The target was YoeB, a bacterial endoribonuclease that serves as the toxin of a toxin–antitoxin pair. The site lay near its N-terminus, where a short strand ran beside a helical surface that mixed hydrophobic side chains with many lysines. The binder was a nanobody of 118 residues. All structures and effects on binding described here were inferred by computation, and none was observed in an experiment.

Target sequence: MELRWSKNALKDIEYWKKTDSTKVKRIKELINNIVDSPYEGIGKPEPLRFEWTGYWSRRINSEHRLIYKYNEQYIEIVSCRYHYGK

Starting nanobody: QVQLVESGGGLVQPGGSLRLSCVDSRSIFPVLSMNWYRQAPGKERELVAALIASGSTYYADSVKGRFTISRDNAKNTVYLQMRDLKPEDTAVYYCNLLYLSPDIDDPWGQGTQVTVSS

In silico complex, binder last:
């Protein structure tokens, strides 16, 4: 199983490291849960639609989401900031 | 307990080169990314380069083409090769690894000073 980060997700993590490290911890918890159970678990897993078909979200909090794609070869983290208001 | 030790800084003329090293004394795997930051006096710490676990790299626009991040797994060492250094690159440089474990707070080292002056 390979873990992949998009450049956007890396920028989002750096934002959280500077502004609110509790979000970094939460994102790590979500990633670990995705590895164990890609489509069930913490953060209200939901599939995305349309051009994002095949991608899923997990809630970081009420405002922010972790967007990811899973298959048997890899987990790709696409973003981990925003949702509402973006 | 993760401890990161940076080294390789110094005083260099504009156009010069330095290679920074960062050693992880407690080789805790896996990591999500291995990162170099810098902080100039009176400025916020900024991400300069990252090596993502998949092998992809990121560079800040101000250093793209001049800096190269790499890793030597046998030595548990992350490098930042800096070429064509400019006075604007003067800063304390820090490495910071983003660990997968949520129980690791990703501690910062003491940093290594890079000074570019003619």
């Amino acid at each position: 199983m390979e873990l992949r980060w998009s450049k956007n997700a890396l920028k989002d993590i750096e934002y959280w490291k500077k502004t609110d490290s509790t979000k970094v911890k939460r994102i790590k918890e979500l990633i670990n849960n995705i590895v164990d159970s890609p489509y069930e678990g913490i953060g209200k897993p939901e599939p995305l639609r349309f051009e994002w078909t095949g991608y899923w979200s997990r809630r970081i909090n009420s405002e922010h989401r972790l967007i990811y794609k899973y298959n048997e070869q890899y987990i790709e983290i696409v973003s981990c900031r925003y949702h509402y208001g973006k | 307990q993760v401890q990161l030790v940076e080294s390789g800084g110094g005083l260099v003329q504009p156009g010069g080169s330095l290679r920074l090293s960062c050693v992880d004394s407690r080789s805790i795997f896996p990591v999500l990314s291995m990162n170099w930051y810098r902080q100039a006096p009176g400025k916020e710490r900024e991400l300069v380069a990252a090596l993502i676990a998949s092998g992809s790299t990121y560079y800040a626009d101000s250093v793209k083409g001049r800096f190269t991040i790499s890793r030597d797994n046998a030595k548990n060492t992350v490098y930042l090769q800096m070429r064509d250094l400019k006075p604007e690159d003067t800063a304390v440089y820090y490495c910071n690894l983003l660990y997968l474990s949520p129980d690791i707070d990703d501690p910062w080292g003491q940093g290594t000073q890079v000074t570019v002056s003619s």

Numbering runs sequentially along each chain and follows no antibody scheme. At the start, CDR1 and CDR2 met the target's Leu3, Arg4, Trp5 and Leu10, the framework reached its Glu14 and Lys17, and CDR3 lay along its helix from Lys25 to Asn32. Each step made replacements in the parent, meaning the best design so far. Replacements always refer to the nanobody.

Step 1 made L100R and P102G in CDR3. Leu100 had rested against the target's Ile31 and Asn32, and Pro102 against Lys28 and Glu29, with backbone hydrogen bonds to Asn32 and Lys25, respectively. The variant ranked far worse and could not be placed reliably on the target. Arginine puts a charge where a hydrophobic side chain sat, and glycine loosens a loop that proline restrains, so either could have been responsible.

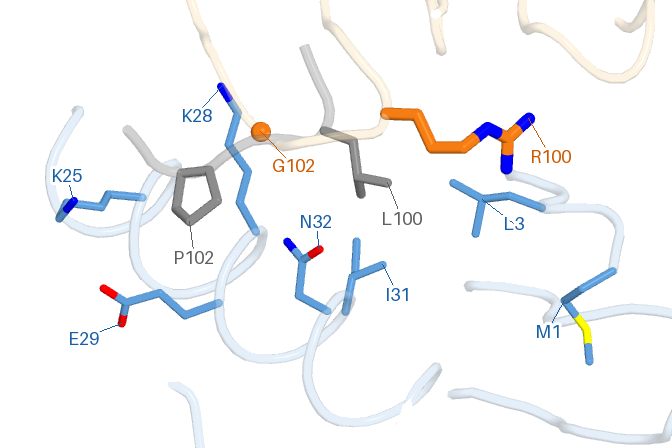
L100R and P102G laid onto the parent's pose, with old side chains gray, new ones orange and target residues, including Lys28, Glu29, Ile31 and Asn32, blue. Throughout, dashed lines are the polar contacts of just the one model drawn; the text counts only contacts that most of the models share.

Step 2 combined S33I in CDR1 with I52L in CDR2. Ser33 had only grazed the target's Leu10, while Ile52 lay against Trp5 and Leu10. This design ranked better and became the parent. Ile33 now contacted both of those residues, as did Leu52, and Trp5 traded a contact with the binder's Leu32 for one with Leu98. Fuller cover of this hydrophobic patch probably helped, though the two replacements were not tested separately.

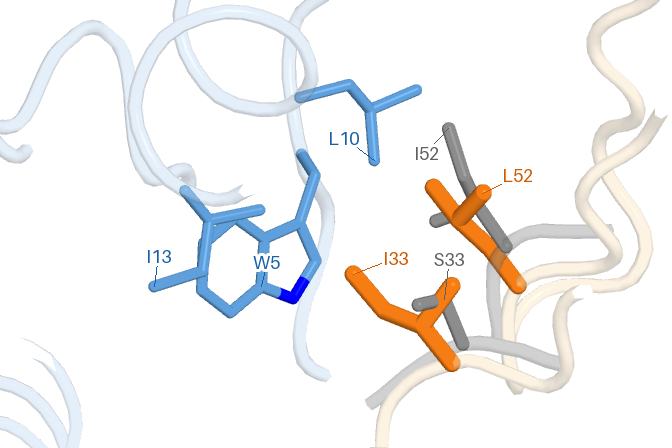
S33I and I52L beside the target's Trp5, Leu10 and Ile13.

Step 3 introduced D103Q and D106Q in CDR3, where Asp103 had formed a salt bridge with the target's Lys25 and Asp106 another with Lys28. The pair ranked far worse, leaving no dependable model of the complex. Glutamine can form hydrogen bonds but has no charge, which suggests that this lysine-rich helix needed at least one of its acidic partners.

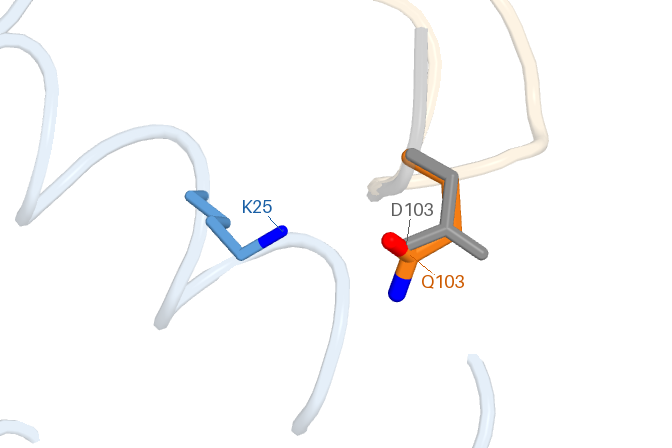
D103Q laid onto the parent's pose near the target's Lys25.

In step 4 the replacements were I28S and S101N. The binder's Ile28, in CDR1, had made no lasting contact, and Ser101, in CDR3, had just brushed the target's Lys28. The result ranked better, and both were carried forward. Ser28 still had no steady partner and Asn101 remained at the fringe of Lys28, so the contacts did not explain the gain.

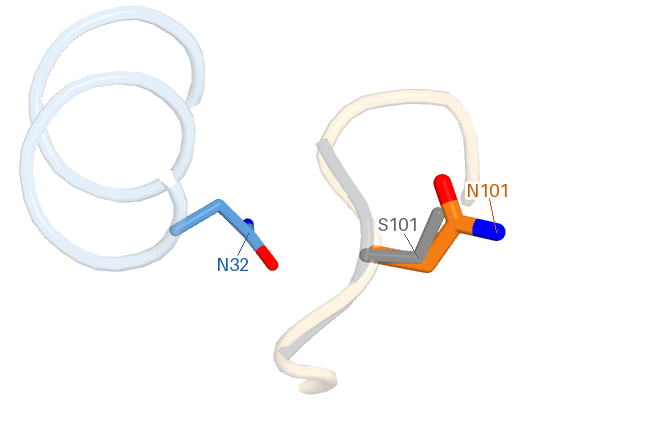
S101N with the target's Asn32.

Step 5 paired I33Y with P102Q. Ile33 had covered the target's Trp5 and Leu10, and Pro102 had leaned on its Lys28 and Glu29. Compared with the parent, the variant ranked far worse, and its position on the target was uncertain. Tyrosine may have been too large for the space isoleucine filled, or CDR3 may have missed the stiffness of proline.

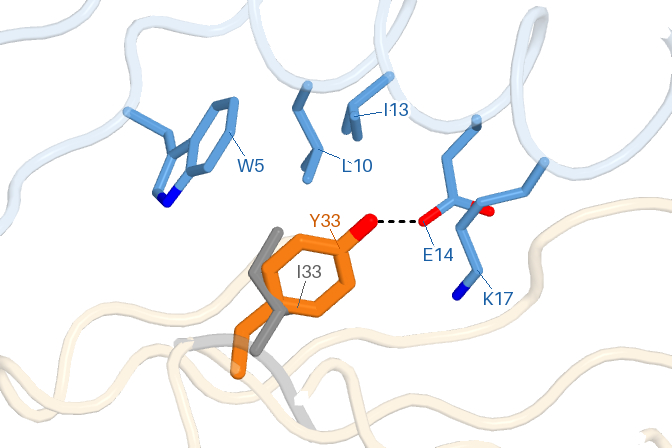
I33Y among the target's Trp5, Leu10, Ile13, Glu14 and Lys17.

Step 6 changed CDR2 with L52N and S54Y. In the parent, Leu52 touched the target's Trp5 and Ser54 its Glu2. This design ranked far worse, with no trustworthy placement. A bulky ring at position 54 might have crowded the target's strand, and asparagine would have offered Trp5 less hydrophobic surface.

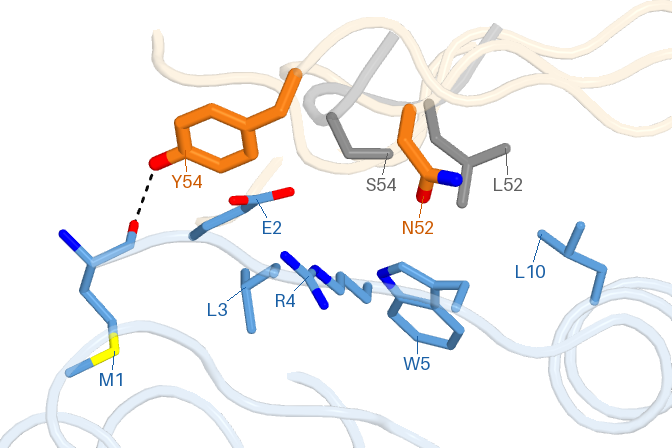
L52N and S54Y along the target's Met1 to Trp5, with Leu10.

Step 7 made L98F and Y99L in CDR3. Leu98 had contacted the target's Trp5 and Lys28, while Tyr99 hydrogen-bonded to Lys28 through its backbone. The variant ranked better and took over as parent. Phe98 reached the target's Ile13, Lys17 and Val24 as well as Trp5 and Lys28, and Leu99 kept the backbone bond. Hydrogen bonds from the binder's Asn96 and Ile104 were lost. The ring plausibly filled a hollow lined by hydrophobic groups, including the carbon chains of the lysines, although Leu99 may also have contributed.

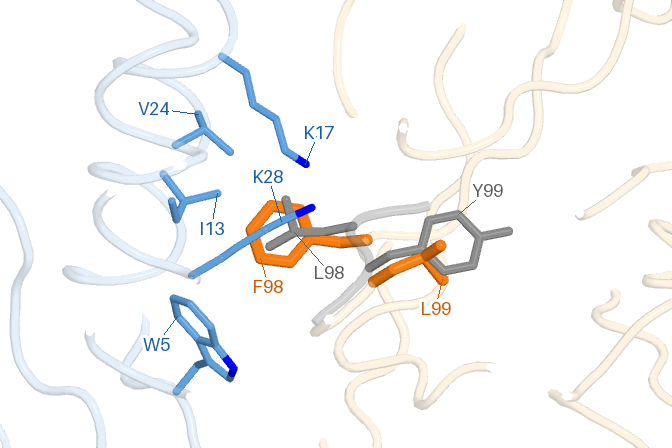
L98F and Y99L with the target's Trp5, Ile13, Lys17, Val24 and Lys28.

Step 8 brought L52D and P102S. Leu52 had lain against the target's Trp5, and Pro102 against Lys28 and Glu29, with a backbone hydrogen bond to Lys25. The two designs ranked about the same, so the parent stayed. Asp52 still touched Trp5 and added a hydrogen bond to its backbone, whereas Ser102 kept only the Lys28 contact and the binder's Asp103 lost its salt bridge. Gains and losses may have cancelled. In this setting, neither leucine nor proline was indispensable.

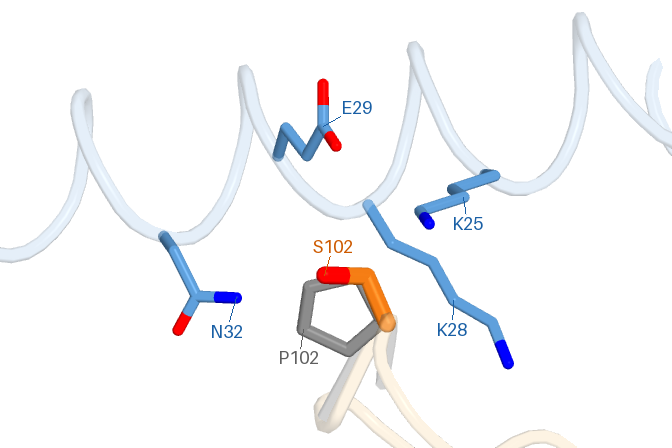
P102S beside the target's Lys25, Lys28, Glu29 and Asn32.

Step 9 tried L52F and S54L, where Leu52 had met the target's Trp5 and Ser54 its Glu2. The combination ranked far worse. Phe52 contacted Trp5 and Leu10, and Leu54 stayed on Glu2, so no lost contact accounted for the drop. One possibility is that leucine made a poor neighbor for the charged glutamate.

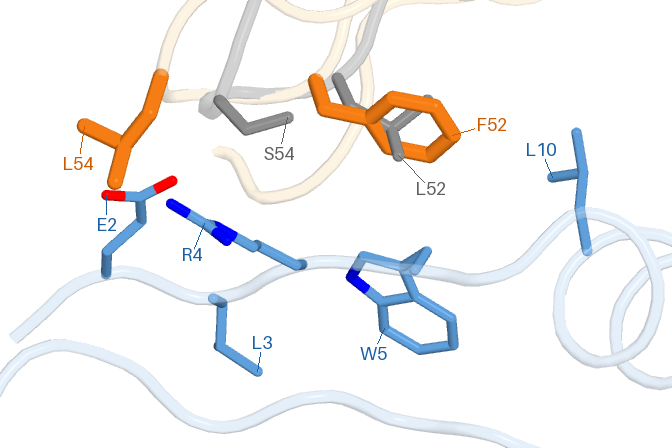
L52F and S54L with the target's Glu2 to Trp5 and Leu10.

Step 10 joined L52H to L100F. The old leucines had touched the target's Trp5 and its Ile31 and Asn32, respectively. Ranking far worse than the parent, this variant had no well-defined binding arrangement. Both replacements exchanged a branched aliphatic side chain for a flat ring, which may have fitted poorly at either site.

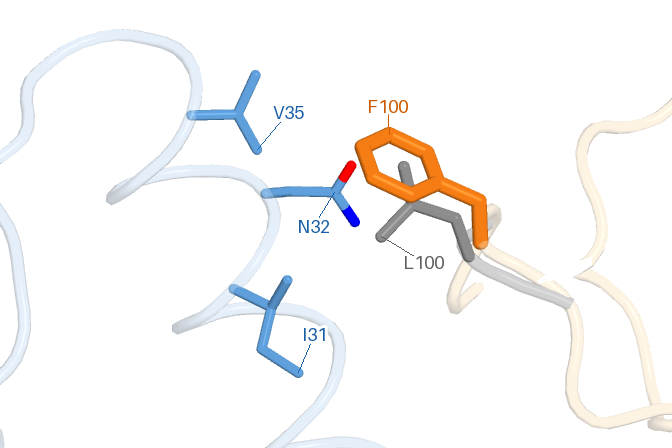
L100F near the target's Ile31, Asn32 and Val35.

Step 11 made P30T in CDR1 and A53G in CDR2, neither old residue having held a steady contact with the target. The design ranked better and became the new parent. Thr30 still made no steady contact, while Gly53 lightly touched the target's Glu2, Leu3 and Arg4. Next door, Leu52 gained a backbone-to-backbone hydrogen bond with the target's Trp5, and the binder's Leu32 and Leu47 picked up Trp5 and Leu10, respectively. Removing alanine's methyl group may have let CDR2 settle closer to the strand, though a contribution from Thr30 could not be excluded.

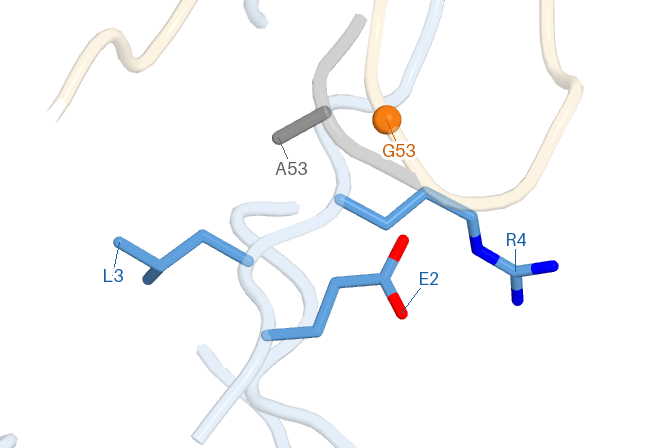
A53G by the target's Glu2, Leu3 and Arg4, with the old binder laid onto the new pose.

Step 12 introduced L52R and F98G. Leu52 had held that backbone bond and covered the target's Trp5 and Leu10, while Phe98 occupied the hollow between Trp5 and Lys28. The variant ranked far worse, and no reliable complex emerged. Glycine would have left the hollow empty, and arginine would have brought positive charge near the target's Lys7, both plausible costs.

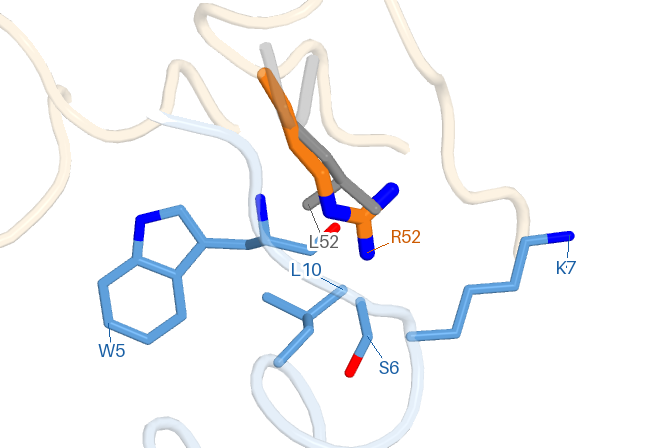
L52R laid onto the parent's pose by the target's Trp5, Ser6, Lys7 and Leu10.

Step 13 restored two starting residues through L52I and L99Y. Leu52 had engaged the target's Trp5 and Leu10, and the backbone of Leu99 its Lys28. This reversion ranked far worse. Ile52 touched Trp5 but lost the backbone bond and Leu10, and the binder's Ser54 lost a hydrogen bond to the target's Glu2. Tyr99 kept the Lys28 bond, and those from the binder's Asn96 and Ile104 returned. Isoleucine branches next to the backbone and may have disturbed the strand pairing, but tyrosine could share the blame.

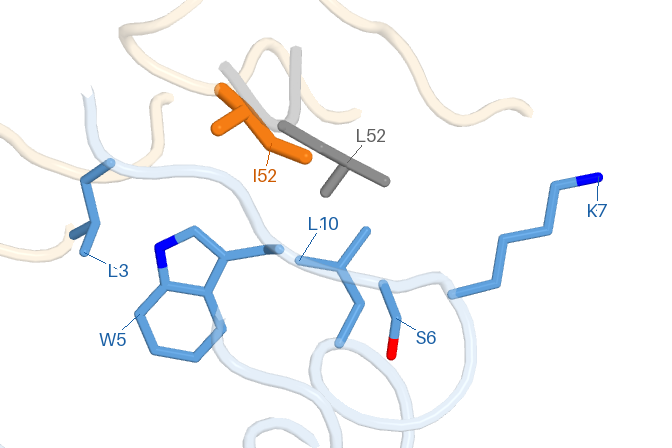
L52I with the target's Leu3, Trp5, Lys7 and Leu10.

In step 14 the replacements were N35S and G53N. Asn35 had skimmed the target's Lys17, and Gly53 its Glu2 to Arg4. Together they ranked far worse. Ser35 made no steady contact. Asn53 hydrogen-bonded to the backbone of the target's Leu3, and the binder's Thr57 to Lys7, but Leu52 and Ser54 lost their bonds to Trp5 and Glu2. A side chain at position 53 may have displaced the loop, so that new hydrogen bonds came at the price of existing ones.

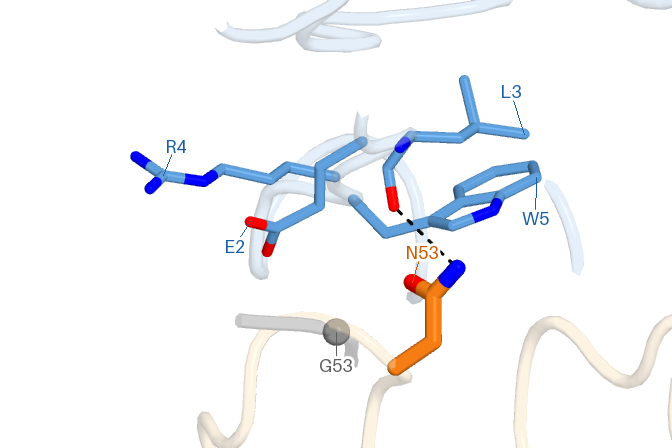
G53N beside the target's Glu2, Leu3, Arg4 and Trp5.

Step 15 combined L52F with N101K. Leu52 had sat on the target's Trp5 and Leu10, and Asn101 had scarcely reached Lys28. The variant ranked worse. Phe52 retained the packing without the backbone bond to Trp5, and the binder's Ser54 and Ser56 let go of the target's Arg4. Lys101 stayed peripheral. The larger ring may have shifted CDR2, and an added positive charge near Lys28 may have been unfavorable.

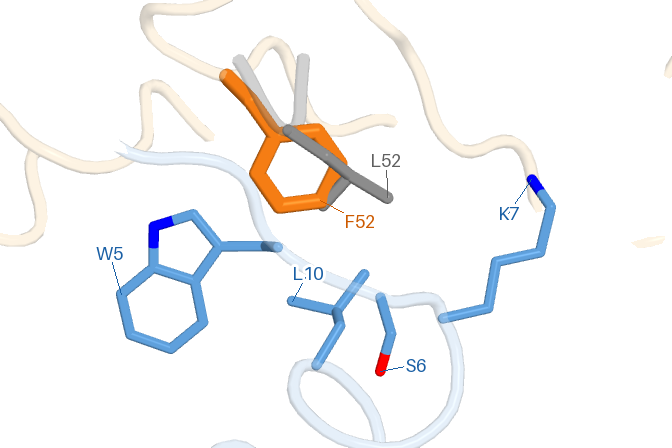
L52F with the target's Trp5, Ser6, Lys7 and Leu10.

Step 16 made L52V and L99Y, replacing the leucines that had formed backbone hydrogen bonds with the target's Trp5 and Lys28. This design ranked far worse. Val52 contacted Trp5 and Leu10 but lost the backbone bond, while Tyr99 kept its own. Valine branches where isoleucine does, so the explanation from step 13 could apply. Because both variants also carried Tyr99, that residue remained an equally possible cause.

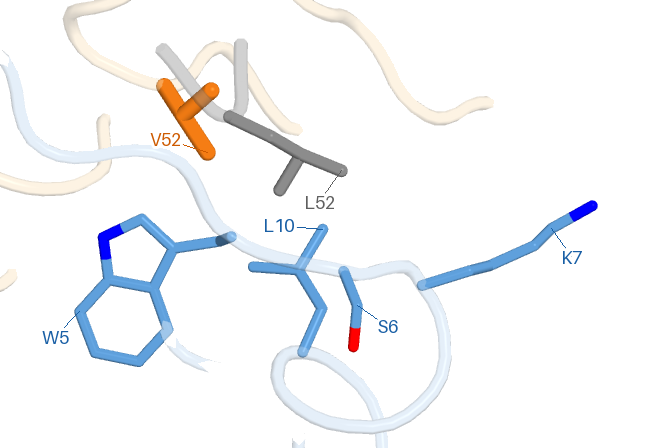
L52V near the target's Trp5, Ser6, Lys7 and Leu10.

Step 17 paired I33M with G53R. Ile33 had rested on the target's Trp5 and Leu10, and Gly53 had lain lightly along its strand. The result ranked far worse. Met33 preserved both contacts, but Arg53 found no steady partner, Leu52 lost its backbone bond, and the binder's Lys64 came close to the target's Lys7. As in step 14, a side chain at position 53 may have pushed CDR2 out of place, here with like charges adding to the cost.

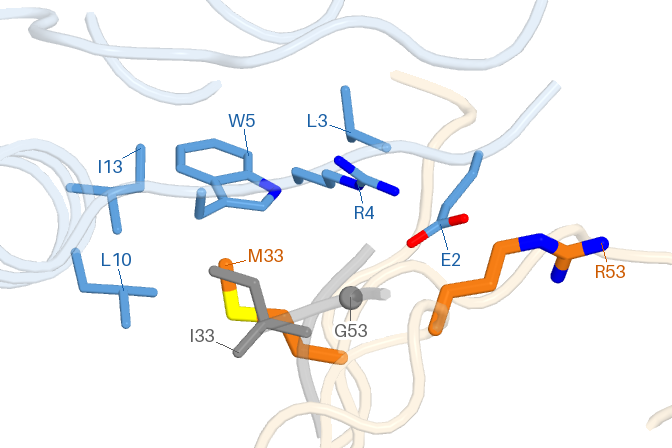
I33M and G53R with the target's Glu2 to Trp5, Leu10 and Ile13.

Step 18 tried L52M and F98Y. Leu52 had contacted the target's Trp5 and Leu10, and Phe98 its Trp5, Ile13, Lys17, Val24 and Lys28. Although both changes were conservative, the variant ranked far worse. Met52 kept only its packing against Trp5, and Tyr98 no longer touched Lys17. The hollow may have had no place for a hydroxyl group, or the weakened CDR2 contacts may have mattered more.

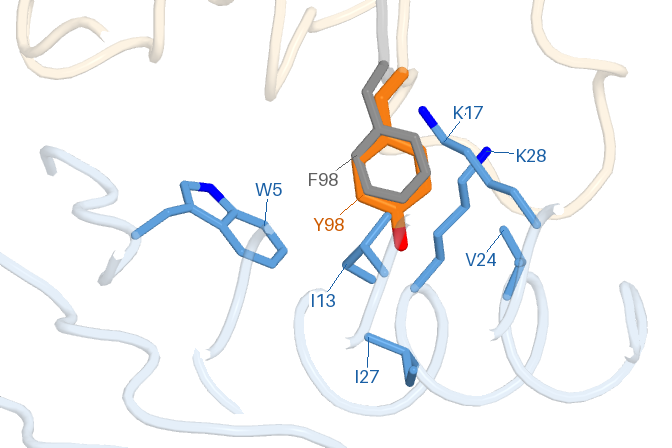
F98Y among the target's Trp5, Ile13, Lys17, Val24, Ile27 and Lys28.

Step 19 introduced Y58I and D106H. Tyr58, in CDR2, had leaned on the target's Leu10, and Asp106 had paired with its Lys28. The design ranked far worse and could not be positioned with confidence. As in step 3, losing the charge at position 106 was a plausible cause, though the missing aromatic ring could also have counted.

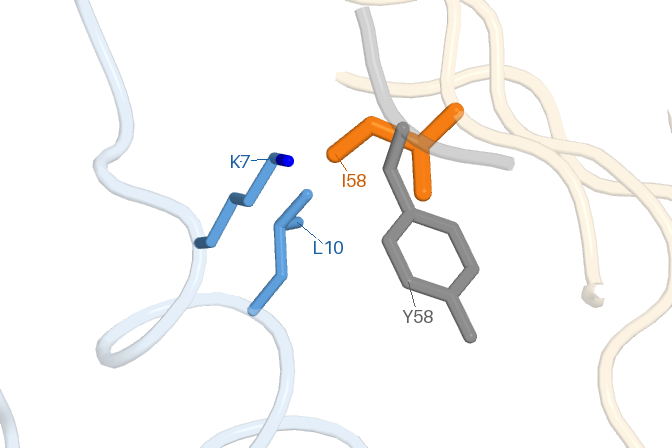
Y58I beside the target's Lys7 and Leu10.

The best design overall was the one from step 11, carrying I28S, P30T, S33I, I52L, A53G, L98F, Y99L and S101N. It ranked far better than the starting nanobody, and its interface was predicted with confidence.

Final nanobody: QVQLVESGGGLVQPGGSLRLSCVDSRSSFTVLIMNWYRQAPGKERELVAALLGSGSTYYADSVKGRFTISRDNAKNTVYLQMRDLKPEDTAVYYCNLFLLNPDIDDPWGQGTQVTVSS

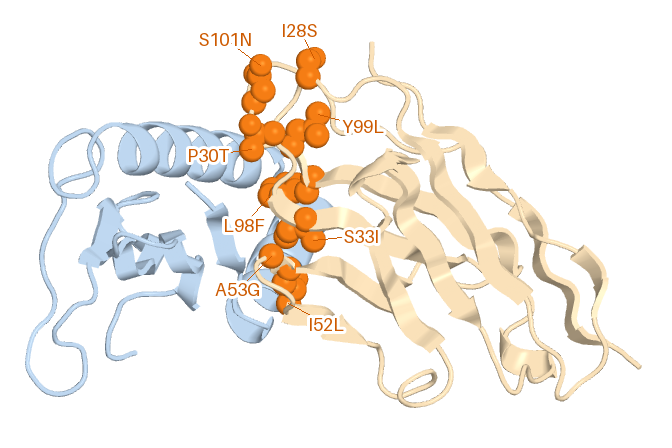
The whole final complex, with the target pale blue, the binder pale orange and side chains that differ from the start as orange spheres.

The predictions favored a binder that covered YoeB's hydrophobic center closely, with Leu32, Ile33, Leu52 and Tyr58 around the target's Trp5 and Leu10, and Phe98 in the neighboring hollow. Along the target's strand they favored leucine, glycine and serine at binder positions 52 to 54, a combination that allowed backbone pairing with Trp5. Along the helix they favored acidic residues at binder positions 103 and 106 facing the target's Lys25 and Lys28, with Leu99 and Pro102 in the loop and Leu100 against the target's Ile31. The framework's Tyr37, Glu44 and Leu47 also took part but were never varied.

Designs ranked worse when they included larger side chains at binder positions 53 or 54, rings at 33, 52 or 100, glycine or tyrosine at 98, a return to tyrosine at 99, or the loss of CDR3's negative charges. Since every step changed two residues, these are inferred preferences rather than isolated effects. Taken together, the predictions favored snug hydrophobic packing, an uncrowded CDR2 backbone and acidic partners for the target's lysines.